# Side-chain swaps in a minibinder against a BON domain protein

The target was a BON domain-containing protein from Hyphomicrobiales, possibly a single domain of it. Its site combined a helix bearing aromatic side chains, an adjoining acidic loop and strand, and a tryptophan-bearing N-terminal tail.

Target sequence: MAWWIPGSRDVINGIAVTPPEQDAPILVEEAVRLALEKDPLVDAAQVRVGVRRRVVRLTGWTKTEAIRAAAEADAWFVFSVDDVINEIEVGS

Starting binder, 93 residues: SLERARAIKKLLYKAAQVLYKLSQRTGVGFDIYGFMLMVKYASSDEAYRELVSMLEEAINILRNIAAESKSKRIKELYAELISYTNKVKKLLN

Backbone model:
């Protein structure tokens, strides 16, 4: 939920997921894999995660567009990610 | 269209990451997790316009800080935030 509710003028400190080390691509990859594993909508075994610098590339297969979008969101929720390239194919 | 929605959401996620970096460097707090949840579940142009309005509010809050900052990085991030926000607005029109 956004803190920009009408009537509030104060900047509200947000609750955010603590980012992994920005210069450690392996830690970003592990954070994304963990997020995918915890997401009940996503079968993490069908999604491959690659990270170079701070760009996350998702490949593999999901049954629906909703699941593909959920996987992408899981990657974006890892702060210090500069880009997510979603190449997941949606099933027939 | 699905491709338009994907493009809008990607830009909104990028804006959220830039705003996070601005928040860390300026000390100005934003509920970025809440914003990203709204992006995740957004499914209409009206929802996207609300998210744009939130970004515009953040831009307004940060305007003087960015203008008066001696940090080149803060000024660059502020320009990026505006750029992503404008790109979303263009796709909505």

All structures and binding effects described here were computed, and none was measured experimentally. Each step applied swaps to the template, the best design so far. Residues belong to the binder unless marked as the target's.

## Step 1: Y13K

Y13, in helix 1, rested against target A73 and W76. The Y13K variant was dropped, with far worse predicted binding. Lysine hydrogen-bonded to the backbone of target W76, V78 and V81, but the binder shifted and L2 and K14 lost packing, which may have outweighed those bonds.

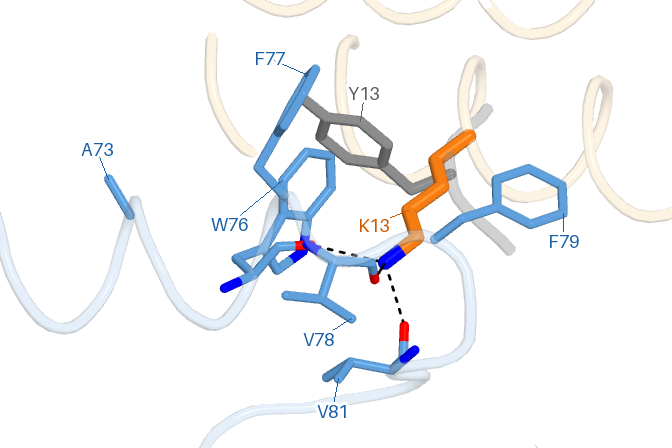
Y13K near target A73 and W76, with the old side chain gray, the new one orange and target residues blue. Throughout, dashed lines are the polar contacts of just the one model drawn; the text counts only contacts that most of the models share.

## Step 2: Y13D, G34L and M54W

Y13 lay on target A73 and W76, G34 (helix 2) had no steady partner, and M54 (helix 3) grazed target W4. Binding was expected to be far weaker than the template's. No reliable binding geometry emerged, so contacts could not explain the loss.

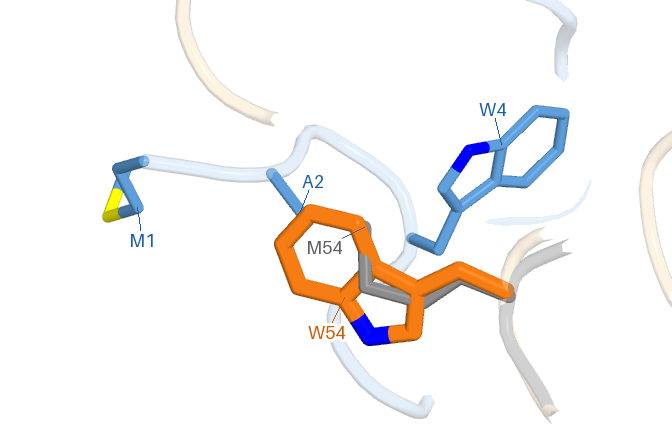
M54W, overlaid on the template's pose, near target M1, A2 and W4.

## Step 3: K21S, F30H and I61F

K21 (helix 1) formed a salt bridge with target D82, loop residue F30 touched target W3 and W4, and I61 (helix 3) met target W4. With these swaps in place, predicted binding fell. H30 and F61 kept those partners, but the bridge disappeared and the binder shifted, both plausible contributors.

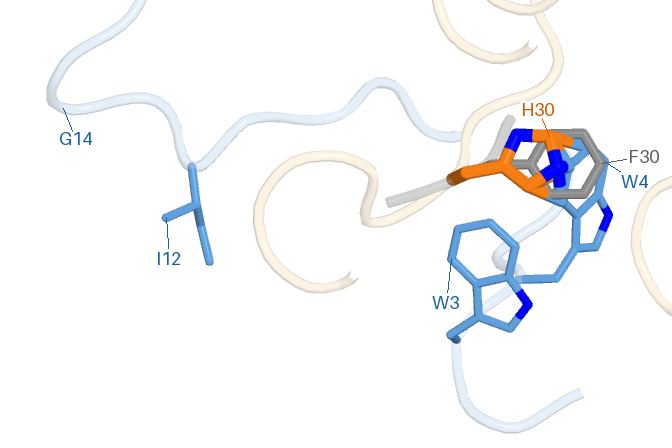
F30H beside target W3 and W4.

## Step 4: E57F

E57, in helix 3, leaned on target W4. According to the prediction, the variant bound about as well as the template, which was retained. Phenylalanine also reached target W3, suggesting that extra aromatic contact here was worth little.

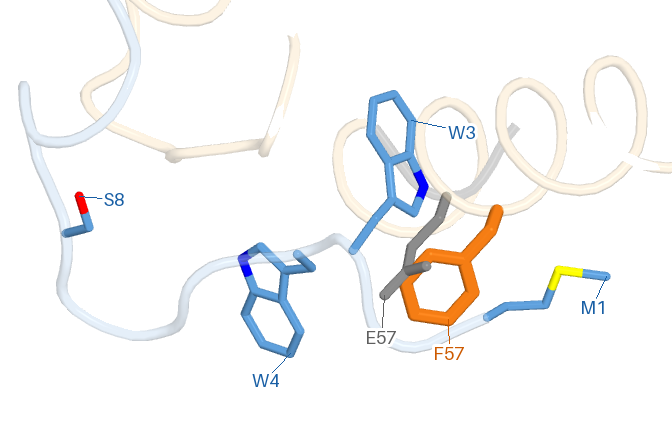
E57F with target M1, W3 and W4.

## Step 5: F30Y and D31G

In the loop, F30 contacted target W3 and W4, while D31 brushed target W3. The variant was discarded as a far poorer predicted binder. Y30 kept only target W4, G31 made backbone hydrogen bonds to target W3 and D10, and L2 left target E65. Lost packing or glycine's flexibility may have been responsible.

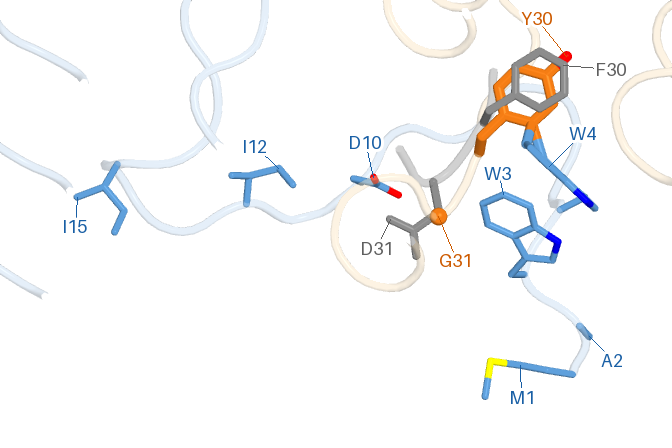
F30Y and D31G near target W3, W4 and D10.

## Step 6: K10R

K10, in helix 1, formed a salt bridge with target D83. For K10R, binding was expected to be stronger, and it became the template. The bridge persisted, while the backbones of G27 and G29 gained hydrogen bonds to target R9 and S8. Arginine's broad, flat charged group may have suited the carboxylate better.

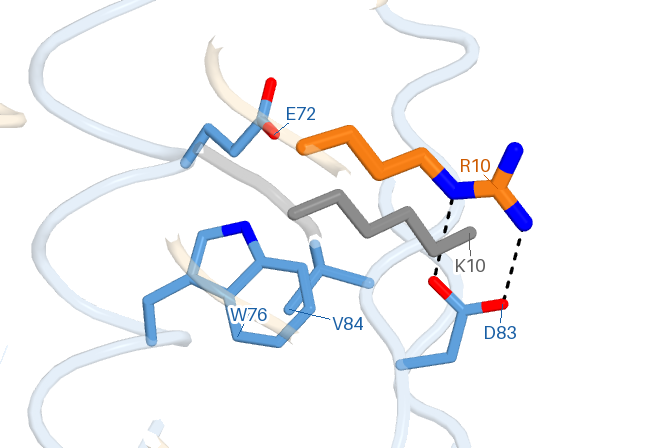
K10R with target E72, W76 and D83.

## Step 7: Y13F

Y13 still sat against target A73 and W76. With Y13F in place, modelled binding fell sharply. The ring kept both partners and K40 gained target D74 and F77, but M36 lost target W76 and G27 lost its backbone bond. These changes did not clearly explain so large a penalty for removing a hydroxyl.

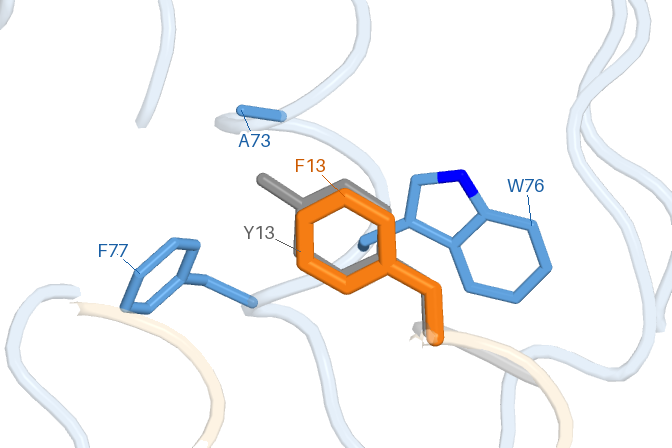
Y13F beside target A73, W76 and F77.

## Step 8: Y33F, E50M and I61F

Y33 (helix 2) touched target F77, while E50 and I61 (helix 3) touched target M1 and W4. The prediction put the variant about level with the template, which stayed. F33 added target N13 and F61 kept its partner, but M50 disengaged and Q17, G27 and G29 lost hydrogen bonds. Gains and losses perhaps cancelled.

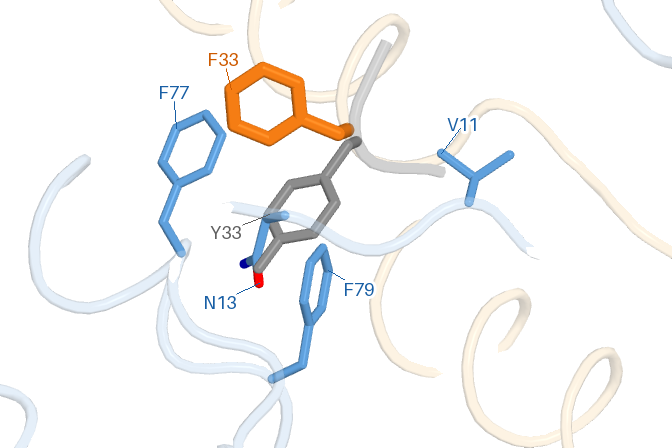
Y33F near target N13 and F77.

## Step 9: R6Y, Y20L and T26D

In helix 1, R6 bridged to target E65 and lay against the like-charged target R68, Y20 contacted target F79, and T26 grazed target R9. The variant was dropped for weaker predicted binding. Y6 reached target E72, V84 and N86, L20 kept its partner, and D26 had none. Losing the bridge may have let the helix shift unfavorably.

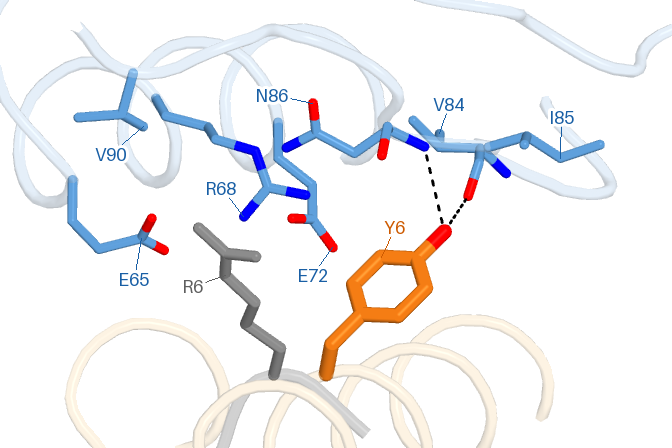
R6Y among target E65, R68, E72 and N86.

## Step 10: Y13F and Q17K

Y13 contacted target A73 and W76. One turn along, Q17 hydrogen-bonded to the backbone of target W76 and S80. Binding was expected to exceed the template's, and both swaps were carried forward.

F13 kept its partners, K17 bonded to the backbone of target W76, V78 and V81, and R10 gained a bond to that of target V84. Lysine's positive charge probably suited the carbonyl oxygens exposed where the target helix ended. Because Y13F alone had fared badly on the same template, Q17K accounted for the recovery, although it was never tested with Y13.

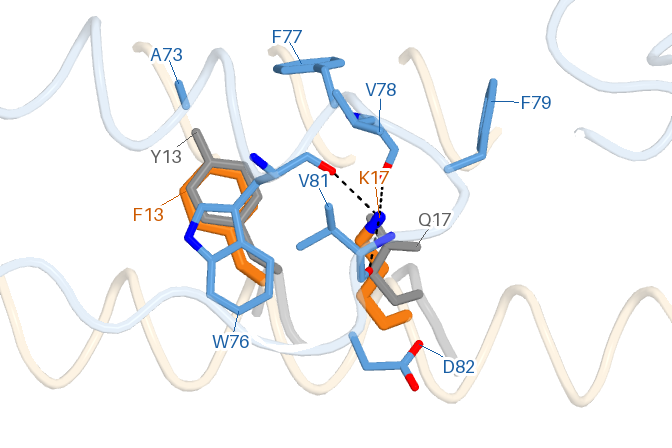
Q17K and Y13F with target A73, W76, V78 and V81.

## Step 11: D31G and A58P

D31 shared a backbone hydrogen bond with target W3, which A58 (helix 3) also touched. With both swaps in place, predicted binding stayed roughly level, and the template stood. The binder shifted, G31 lost the bond, and P58 and E57 met target W4, possibly in compensation.

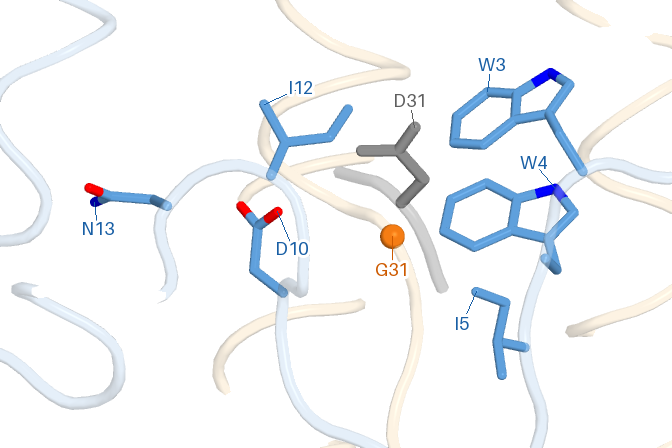
D31G near target W3, W4 and D10.

## Step 12: K21E and I32R

K21 paired with target D82, and I32 (helix 2) skimmed target W3. According to the prediction, the variant bound worse than the template. R32 hydrogen-bonded to the backbone of target W76 and F77, but E21 found no partner. As in step 3, the missing salt bridge was a plausible cost.

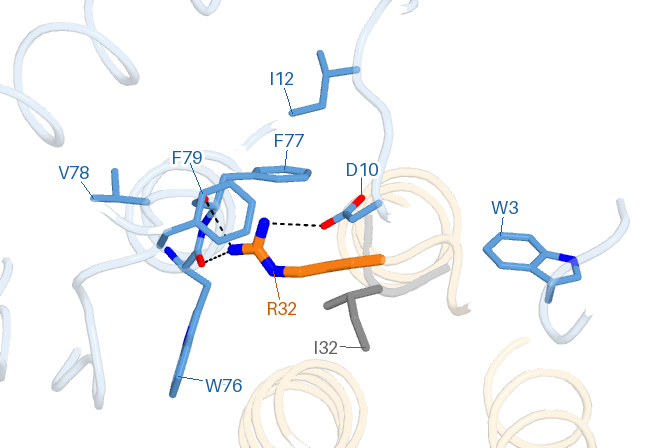
I32R beside target W76, F77 and F79.

## Step 13: R6V, V28H and L37Y

R6 bridged to target E65, V28 (loop) brushed target S8, and L37 (helix 2) lay on target F77. The variant was set aside as a weaker predicted binder. Y37 kept its partner, H28 had none, and V6 scarcely reached target E65. R10 switched from target D83 to target E72, so disrupted charge pairing may have been the cause.

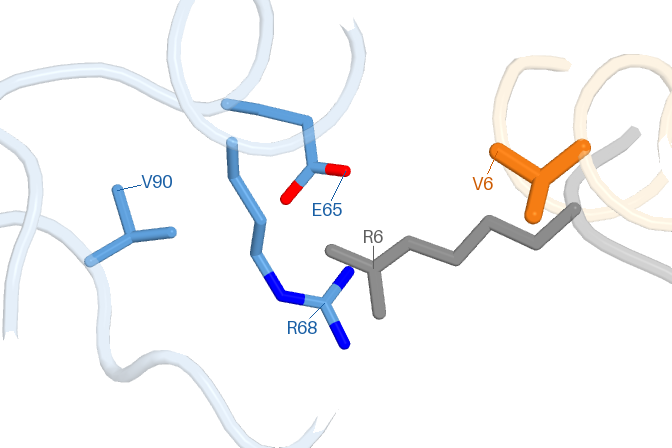
R6V with target E65 and R68.

## Step 14: K9V, Q24E and G29K

K9 and Q24 (helix 1) had no steady partners, while G29 (loop) shared a backbone hydrogen bond with target I5. Binding was expected to be stronger, and this variant became the template. In a shifted pose, K29 lay against target P6, V9 grazed target E72, and E24 remained free. The new packing may have helped, but no swap could be credited individually.

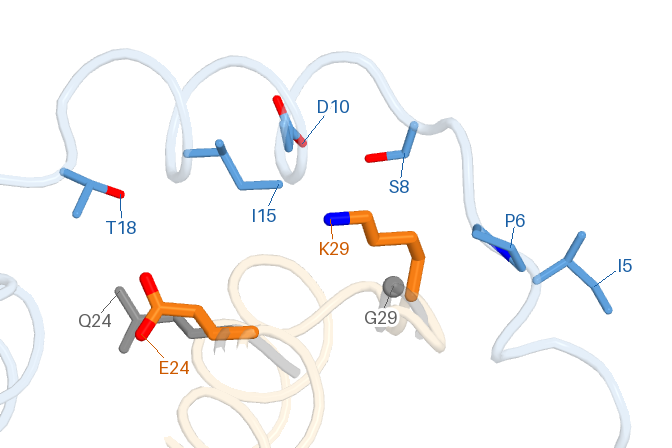
G29K and Q24E with target I5, P6 and S8.

## Step 15: R10K, K29G and M36K

R10 paired with target D83, K29 touched target P6, and M36 (helix 2) covered target W76 and F77. With these swaps in place, computed binding fell steeply. K10 kept the bridge, and G29 regained its bond to target I5. K36 bonded to the backbone of target W76 while K17 lost that residue, suggesting that the lysines competed, though the reversions may also have mattered.

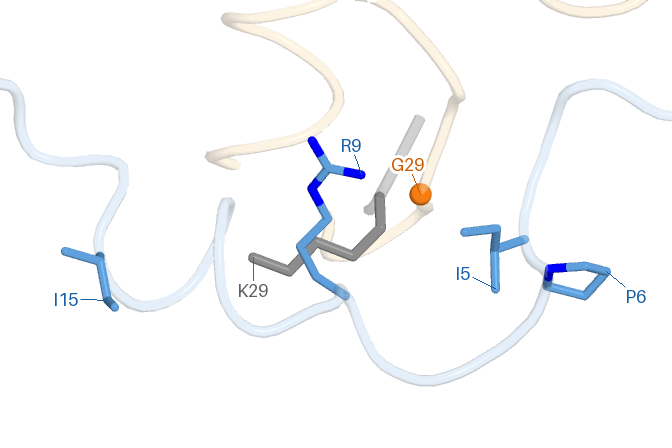
K29G near target I5 and P6.

## Step 16: F13N and K29R

F13 rested on target A73 and W76, and K29 on target P6. By the prediction, the variant bound much like the template, which was kept. N13 held only target W76, while R29 engaged target I5 and S8. The loop may have offset the lost ring, or the ring may have mattered less alongside K17.

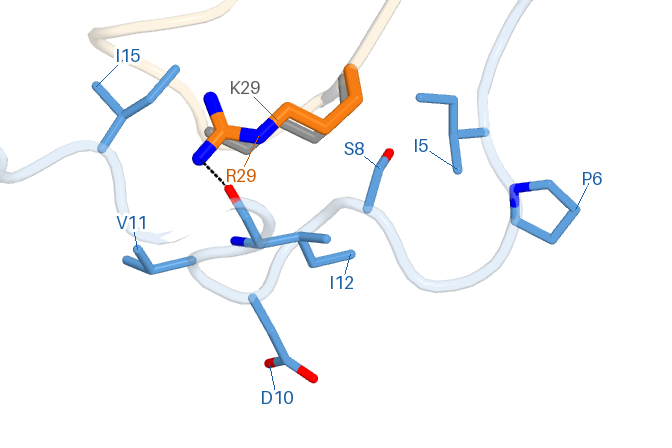
K29R beside target I5, P6 and S8.

## Step 17: R10F

R10 formed a salt bridge with target D83. The R10F variant was dropped, as it was predicted to bind worse. Phenylalanine settled against target W76, but aromatic contact apparently could not replace the charge pair.

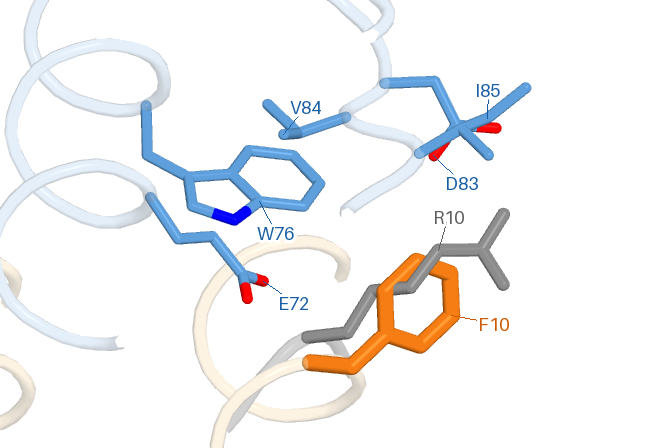
R10F with target W76 and D83.

## Step 18: R6Y, K14N and K29M

In helix 1, R6 bridged to target E65, and K14 bridged to target D83 while lying against target W76. K29 touched target P6. Binding was expected to be much weaker than the template's. Y6 hydrogen-bonded to target E65 and R68, N14 made only glancing contact, and M29 disengaged. Removing positive charges opposite acidic target residues was the likely cost.

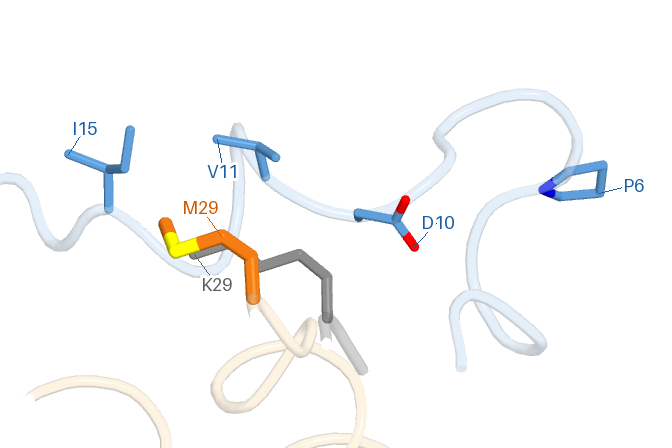
K29M near target P6 and D10.

## Step 19: F30V

F30 leaned on target W4. With F30V in place, predicted binding stayed about level, and the swap was not adopted. Valine met target W3 instead, suggesting that a smaller hydrophobic side chain sufficed.

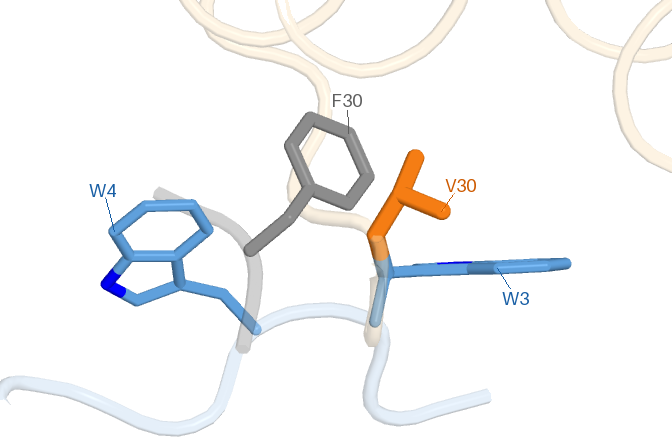
F30V beside target W3 and W4.

## The resulting design: K9V, K10R, Y13F, Q17K, Q24E and G29K

The best design came from step 14. It was predicted to bind far better than the start, with a confidently modelled interface.

Final sequence: SLERARAIVRLLFKAAKVLYKLSERTGVKFDIYGFMLMVKYASSDEAYRELVSMLEEAINILRNIAAESKSKRIKELYAELISYTNKVKKLLN

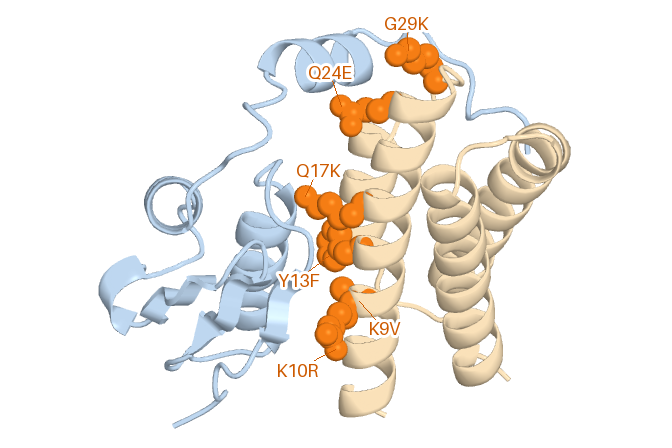
The final complex, with the target pale blue, the binder pale orange and side chains that differ from the start as orange spheres.

## What the target wants from a binder

The predictions favored a positively charged face on helix 1, with R6 opposite target E65, R10 and K14 opposite target D83, and K21 opposite target D82. Every variant that removed one of these charges fared worse, although only position 10 was tested alone, and there arginine beat both lysine and phenylalanine. They also favored K17, alongside F13, to engage the backbone at the end of the target helix.

Mostly hydrophobic side chains at positions 13, 20, 33, 36 and 37 covered target A73, W76, F77 and F79. Contacts with the target's tail were more forgiving: position 30 accepted valine, and an added ring at position 57 gained nothing.

The predictions argued against changing Y13 on its own and, less certainly because other swaps came along, against lysine at 36 or more polar rings at 30. New hydrogen bonds often appeared in poorer variants, so they were no reason to give up existing salt bridges or packing.